A helix on this target offers a binder a small greasy patch, but the patch is hemmed in by charge. Basic side chains line one flank, and acidic ones sit at the edge and in a neighbouring loop. A good binder must bury oily surface in the middle while giving each charged neighbour a suitable partner. The target was a metazoan RNA polymerase Rpb4/RPC9 core domain-containing protein, and the binder was a nanobody of 116 residues. Every structure here was computed, and every verdict on binding was a structure-prediction model's judgement of that variant's interface; nothing was measured.

Target sequence: MAAKPEAEELQEDATELRFGKDFDTADALLVSEVKMLLEHRKAQHESQDDDQDLSEVFTKTLDYCQTFSKYNSRETISAIRGALQKHKLHKFEVACLANLAPADADEAKTLLPSLQGRFDDLELNELLDDIRTHMNYQY
Starting nanobody: QVQLVESGGGLVQPGGRLRLSCAASGFPFYLYSMQWYRQSPGTERELVAAIRPFTGRTDYGDSVKGRFTISRDNAKTTVYLEMNSLKPEDTATYYCSADPLGDSYWGRGTQVTVSS

Structure prediction before any mutation:
């Protein structure tokens, strides 16, 4: 006789910013930040006398991050996070906005429905302009 | 040649304050989570506070919440622990730790004694 499971309200819904408890306790990192971490781990691995190859998942993840990273330096990344901290954003929204860098408020709301009704277009375009400014003045 | 060098420990009266520092070198500090641990003789080492890279998110042990504050300065490659409202049970050796994706690094510790 199988035990009846407790009723759960753990349906994830990014539109409503509802996530599982593992995500709620974790950081949401930018692709560029993940790139820096994985590059450091790769460098450590290469400097060791170690026969083990890095896993296929590690290698594919690093390749993805190197391909889609938008920010070249820790200073740029720090400036982006600083600019976004001025606004009442969920960590999921911060990471998505920085990673996607939408062109305007309409695109941002399309990509991130959770923003709808929480920001006027002026505020949203201001933060997007801040992101683009830091991105365009980096090398 | 990773180094983590703690300082700022000492003898202080109950209710007092101390500020611990941990100067780091030999690794890309800004990529690492930094932690303070403490250990009294005859006990296991316990986490006091942690601060993550990038986001600066902090976590605290239950016994120190509201009294201790961890912070980091990436430019100085230094992590701090502000300790307020100190109690005799806070008496311990405090260790700085750094933890990325693999190996952890540890300092030698600094003694904090809270006594009348």
């Amino acid at each position: 006789m199988a035990a009846k499971p407790e009723a759960e309200e753990l349906q994830e819904d990014a539109t409503e910013l509802r996530f599982g408890k593992d995500f709620d306790t974790a950081d949401a990192l930018l692709v560029s930040e993940v790139k820096m971490l994985l590059e450091h781990r790769k460098a450590q691995h290469e400097s060791q006398d170690d026969d083990q190859d890095l896993s296929e998942v590690f290698t594919k993840t690093l390749d993805y991050c190197q391909t889609f990273s938008k920010y070249n330096s820790r200073e740029t990344i720090s400036a982006i996070r600083g600019a976004l901290q001025k606004h009442k954003l969920h960590k999921f929204e911060v990471a998505c906005l920085a990673n996607l860098a939408p062109a305007d408020a309409d695109e941002a709301k399309t990509l991130l429905p959770s923003l709808q009704g929480r920001f006027d277009d002026l505020e949203l375009n201001e933060l997007l302009d801040d992101i683009r400014t830091h991105m365009n003045y980096q090398y | 040649q990773v180094q983590l060098v703690e300082s700022g420990g000492g003898l202080v009266q109950p209710g007092g304050r101390l500020r611990l520092s941990c100067a780091a070198s030999g690794f890309p500090f800004y990529l690492y989570s930094m932690q303070w641990y403490r250990q009294s003789p005859g006990t296991e080492r316990e986490l006091v506070a942690a601060i993550r890279p990038f986001t600066g998110r902090t976590d605290y042990g239950d016994s120190v919440k509201g009294r201790f504050t961890i912070s980091r300065d990436n430019a100085k490659t230094t992590v701090y622990l502000e300790m307020n409202s100190l109690k005799p049970e806070d008496t311990a050796t405090y260790y700085c730790s750094a933890d990325p994706l693999g190996d952890s690094y540890w300092g030698r510790g600094t003694q904090v004694t809270v006594s009348s």

Residues are numbered sequentially along each chain. In the starting design, L31 in the nanobody's first binding loop (CDR1) sat on the target's M36, L37 and H40, and its neighbour Y30 packed on M36 and R74. In the second loop (CDR2), F54 covered the target's E33, M36 and L37, while R52 formed a salt bridge with the target's D27. In the third (CDR3), L101 rested on the target's L37 and R41.

The first candidate carried F54I and R57F, both in CDR2. F54 had packed on the target's E33, M36 and L37; R57 had hydrogen-bonded to the backbone of T25, with the like-charged K91 close by. For this double mutant, predicted affinity for the target stayed about level with the running best, so the starting design was kept. The pose shifted: I54 now packed on the target's D27 and R81 and made a backbone hydrogen bond to D27, while F57 still packed on T25. Contacts lost from the greasy patch were perhaps offset by the new ones.

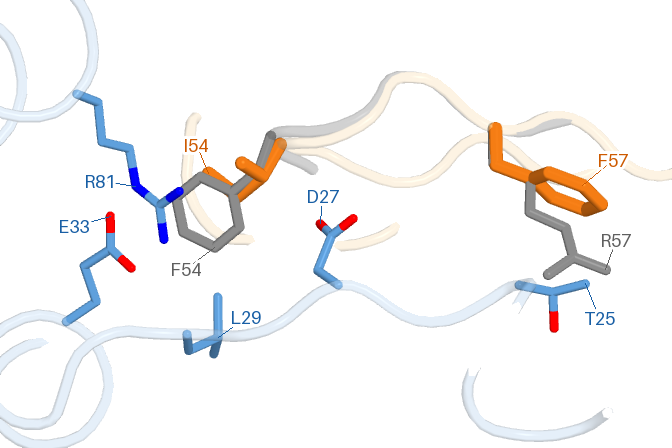
F54I and R57F near the target's T25, D27, L29, E33 and R81 (blue), with old side chains in gray and new ones in orange. Throughout, dashed lines are the polar contacts of just the one model drawn; the text goes by what most predictions agree on, which may be fewer bonds.

The next candidate had a single mutation, L31S, replacing the leucine that sat on the target's M36, L37 and H40. Against the running best, L31S likely lost on binding, and by a wide margin; it was set aside. The model could not place the new interface with any confidence. Serine is small and polar, so it probably could not fill the greasy spot that leucine had covered.

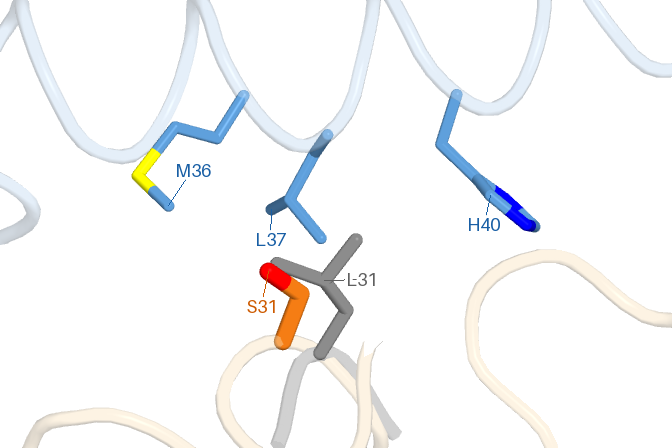
L31S beside the target's M36, L37 and H40.

P28I and R52K came together. P28 had packed on the target's H40, and R52 had paired with D27 and hydrogen-bonded to the backbone of T25. Following these mutations, the binder was predicted to bind the target more weakly, and the running best stood. No trustworthy arrangement emerged for either residue. Lysine keeps arginine's positive charge, so charge alone does not account for the drop, and the two mutations cannot be separated.

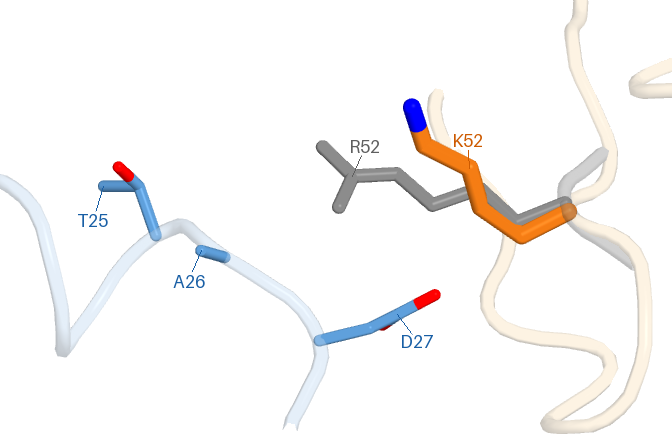
R52K beside the target's T25, A26 and D27.

Position 52 changed again in a candidate with R52G and D103Y. R52 still held its salt bridge to the target's D27, whereas D103, in CDR3, made only marginal contact with Q48. Predicted binding to the target was, tentatively, much reduced, and the candidate was dropped. Its pose was too uncertain to read contacts from. Glycine has no side chain to pair with D27, which may be part of the reason, though Y103 could also have contributed.

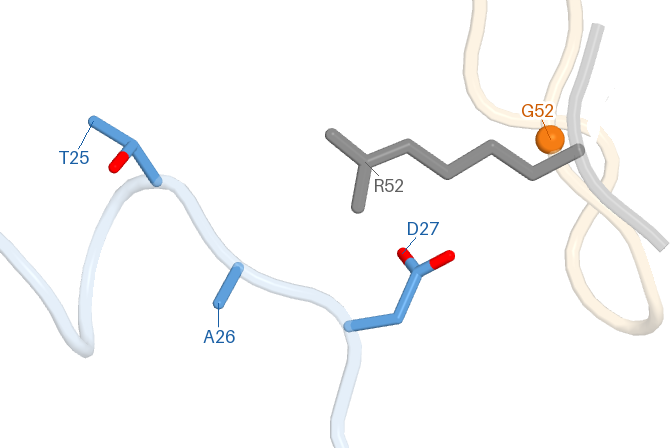
R52G beside the target's T25, A26 and D27.

R57S was tried alone. The arginine had hydrogen-bonded to the backbone of the target's T25 and packed on that residue, but it also lay near the positively charged K91. The modelled interface of R57S was likely better than that of the running best, and S57 was carried forward. The serine hydrogen-bonded to the target's D27 instead. Relief from the like charge at K91, together with this new bond, probably explains the gain.

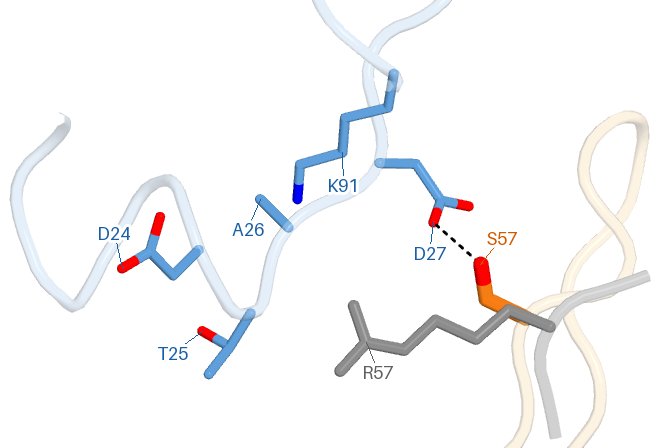
R57S among the target's D24, T25, A26, D27 and K91.

S33N altered a CDR1 residue that had no steady contact with the target. For this variant, predicted affinity fell relative to the running best, so S33 was retained. N33 made no steady contact either, and the contacts therefore do not explain the result.

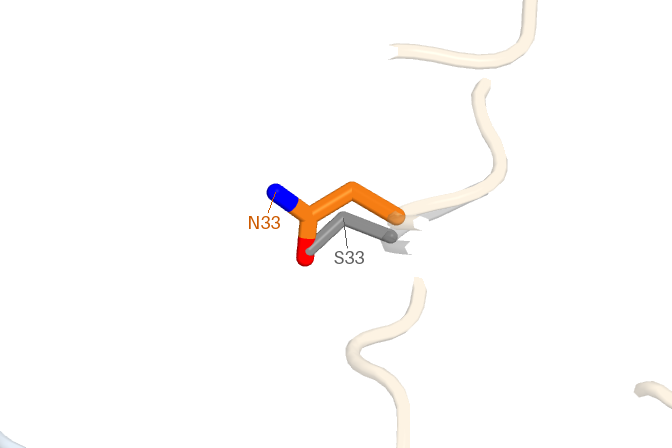
S33N, with no target residue close enough to be drawn.

The next candidate paired Y30W with F54Y. Y30 had packed on the target's M36 and R74, and F54 on L29, E33, M36 and L37. Against the running best, the pair likely lost on binding and was not kept. The pose shifted. W30 touched only R74, while Y54 hydrogen-bonded to E33 and moved toward D27 and R81; L31 also lost its contacts with M36 and H40. Thinner cover over the greasy patch is a plausible cause, but neither mutation can be singled out.

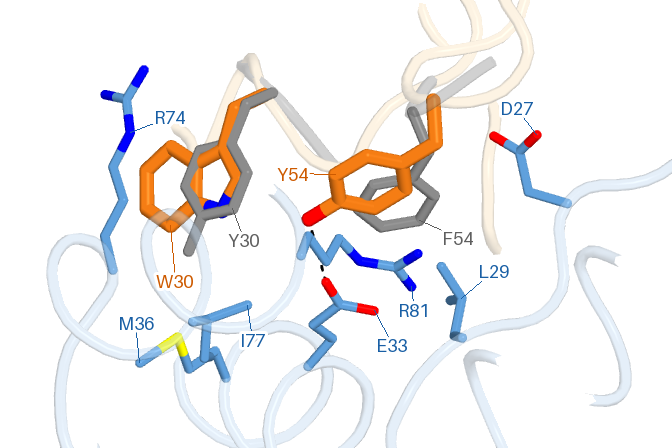
Y30W and F54Y near the target's D27, L29, E33, M36, R74, I77 and R81.

Y30W returned, this time with P100F in CDR3. Y30 again packed on the target's M36 and R74, while P100 only grazed Q44. Following these mutations, the binder was predicted to bind the target more strongly, and both were carried forward. W30 kept both of its predecessor's contacts, and F100 packed on the target's L37, H40, R41 and Q44. D103 now formed a salt bridge with R41, although F54 lost its contact with M36. The larger aromatic surface likely helped, though the pair was not split.

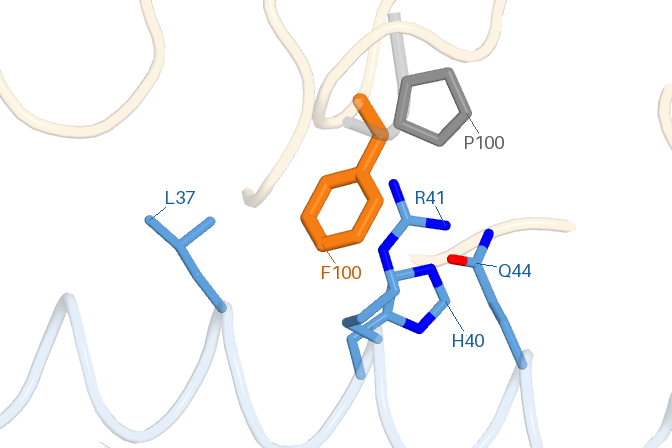
P100F against the target's L37, H40, R41 and Q44.

L31V and P53L were tested together. L31 still covered the target's M36, L37 and H40, and P53 lay at the margin near D27. Predicted binding was, tentatively, much reduced, and the running best was unchanged. The model gave no dependable position for either new side chain. Valine is greasy but smaller than leucine, so it may have filled the spot less well; the share due to L53 is unknown.

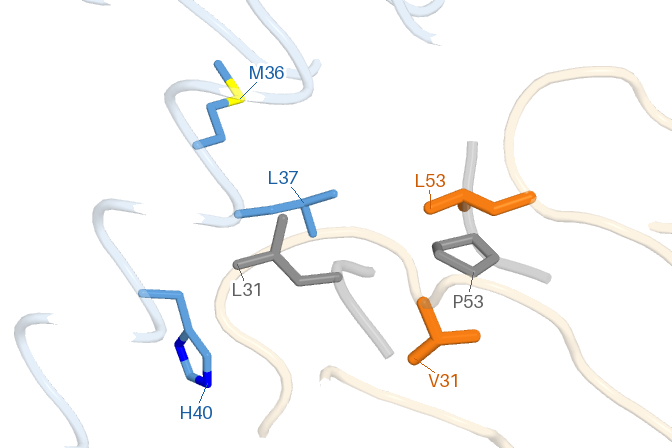
L31V and P53L near the target's M36, L37 and H40.

F100L and D103N followed, both in CDR3. F100 had packed on the target's L37, H40, R41 and Q44, and D103 had held its salt bridge with R41. The modelled interface was likely better than that of the running best, and both mutations were carried forward. L100 still packed on L37, H40 and R41, N103 packed on R41 without the salt bridge, and the binder's Y105 gained a hydrogen bond to Q44. That bond may have helped to offset the lost charge pairing, but the contacts do not fully explain the gain.

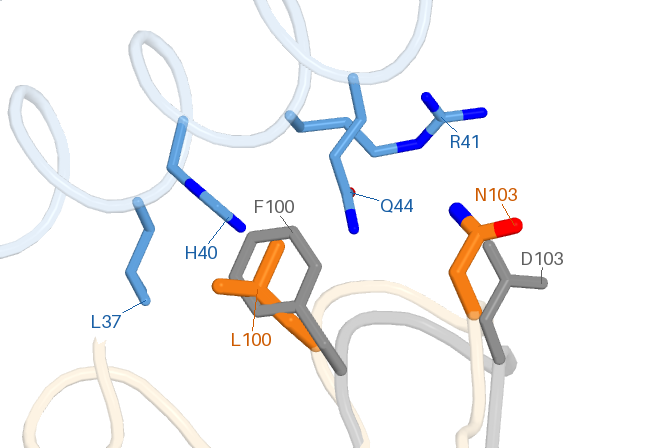
F100L and D103N near the target's L37, H40, R41 and Q44.

Serine was tried again at position 31, now with S57I. L31 had its usual contacts with the target's M36, L37 and H40, and S57 had its hydrogen bond to D27. For the L31S and S57I variant, predicted affinity fell far below that of the running best, and neither mutation was kept. The resulting interface was left unresolved. Loss of the leucine's greasy cover could account for this, as L31S alone had also been predicted to be far weaker, so I57 cannot be judged.

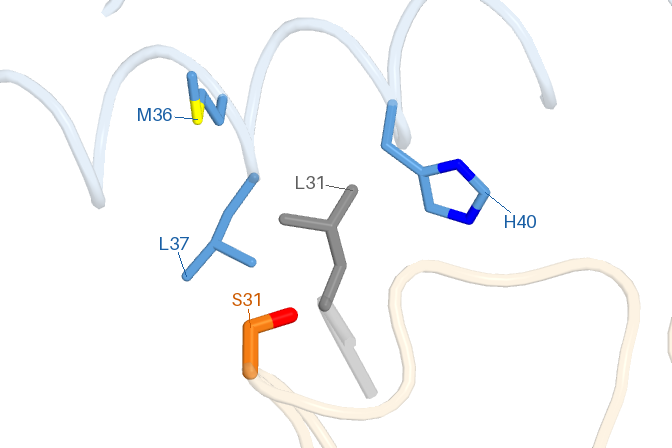
L31S beside the target's M36, L37 and H40.

W30Y restored the original tyrosine, alongside L100V. W30 had packed on the target's M36 and R74, and L100 on L37, H40 and R41. Against the running best, the pair likely lost heavily on binding and was rejected. Y30 touched the same two residues as the tryptophan, but V100 only skimmed H40, and the hydrogen bonds from the binder's Y32 and Y105 to Q44 disappeared. Valine's smaller side chain may have given up needed cover, though Y30 could share the blame.

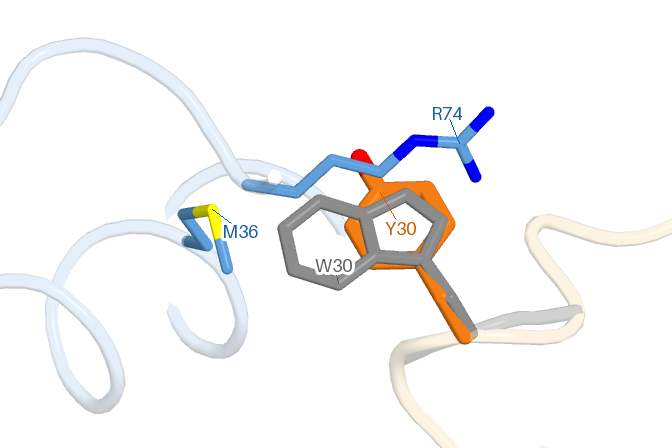
W30Y beside the target's M36 and R74.

F54Y and N103E were combined next. F54 had packed on the target's E33 and L37, and N103 on R41. Following these mutations, the binder was predicted to bind the target far more weakly, and the running best remained in place. Neither side chain could be located reliably. An acid near R41 looks sensible on charge alone, so the contacts leave this result unexplained.

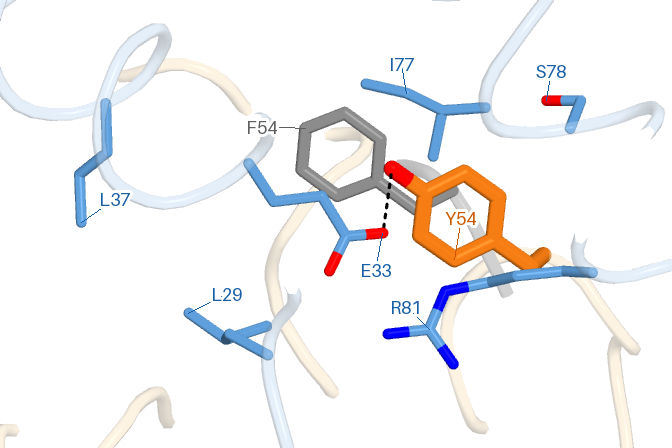
F54Y near the target's L29, E33, L37, I77, S78 and R81.

L31R came with P53E. L31 covered the same greasy patch as before, and P53 still sat loosely by the target's D27. Predicted binding was, tentatively, far lower, so both mutations were discarded. The model offered no firm view of the new contacts. Arginine puts a charge where leucine had been greasy, and glutamate brings a negative charge near the acidic D27; either could have hurt.

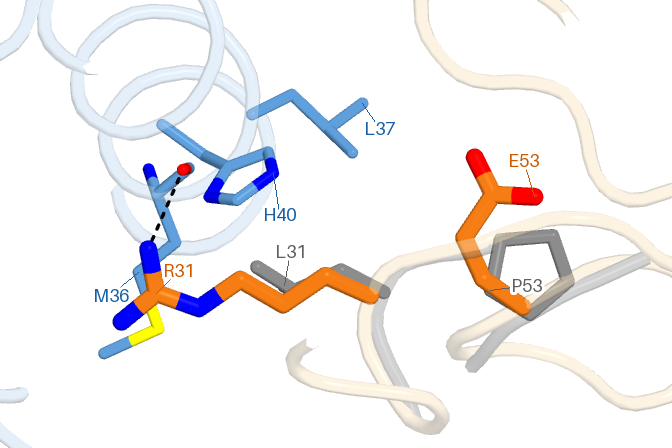
L31R and P53E near the target's M36, L37 and H40.

The last candidate held W30D and L101D. W30 had packed on the target's M36 and R74, and L101 on R41. The modelled interface was likely far worse than that of the running best, which therefore stood. Neither aspartate settled into a believable position. Swapping two large greasy side chains for small charged ones probably removed packing that the basic neighbours could not repay.

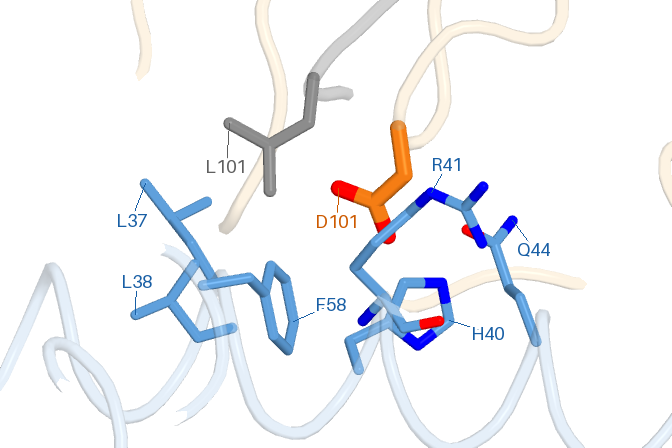
L101D near the target's L37, L38, H40, R41, Q44 and F58.

The overall best was thus the candidate that introduced L100 and N103, on top of W30 and S57. It was predicted to bind far better than the starting design, with a confidently modelled interface.

Final nanobody: QVQLVESGGGLVQPGGRLRLSCAASGFPFWLYSMQWYRQSPGTERELVAAIRPFTGSTDYGDSVKGRFTISRDNAKTTVYLEMNSLKPEDTATYYCSADLLGNSYWGRGTQVTVSS

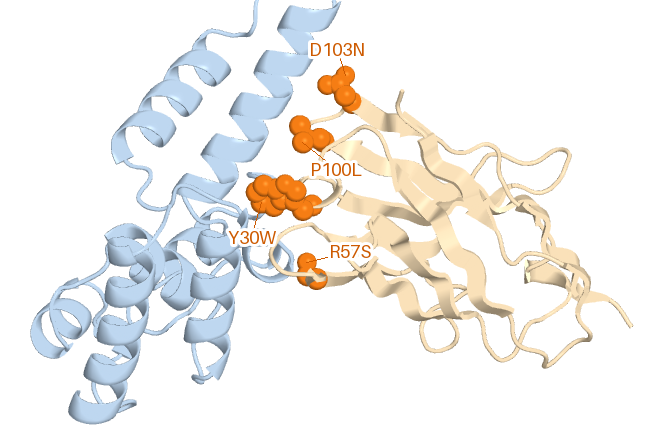
The whole final complex, with the target in pale blue, the binder in pale orange and the side chains that differ from the start as orange spheres.

For this target, the predictions favor a greasy core framed by well-matched polar contacts. Position 31 carries the most consistent lesson: leucine covers the target's M36, L37 and H40, and serine alone was predicted to be far weaker; valine and arginine also fared badly, though each came with a second mutation. Position 100 appears to want a side chain large enough to cover L37, H40 and R41, with leucine or phenylalanine looking better than valine, again in paired tests. A broad aromatic at 30 suits M36 and R74, but tryptophan's benefit over tyrosine was never isolated. At 54, phenylalanine is the safer choice, as both tyrosine pairings were predicted to be weaker, while isoleucine came out level in its pairing.

Around that core, the predictions favor a small hydrogen-bonding serine at 57, facing D27 and avoiding a positive charge near K91. Arginine at 52 is worth keeping beside D27, with the caution that its replacements were always tested in company. Asparagine at 103 sits well against R41, and L101 is best left greasy. Y32, T55 and Y105 were never varied, but their modelled hydrogen bonds to H40, Q44 and D27 are reasons to preserve them. What to avoid, above all, is shrinking or charging the side chain that covers the greasy patch.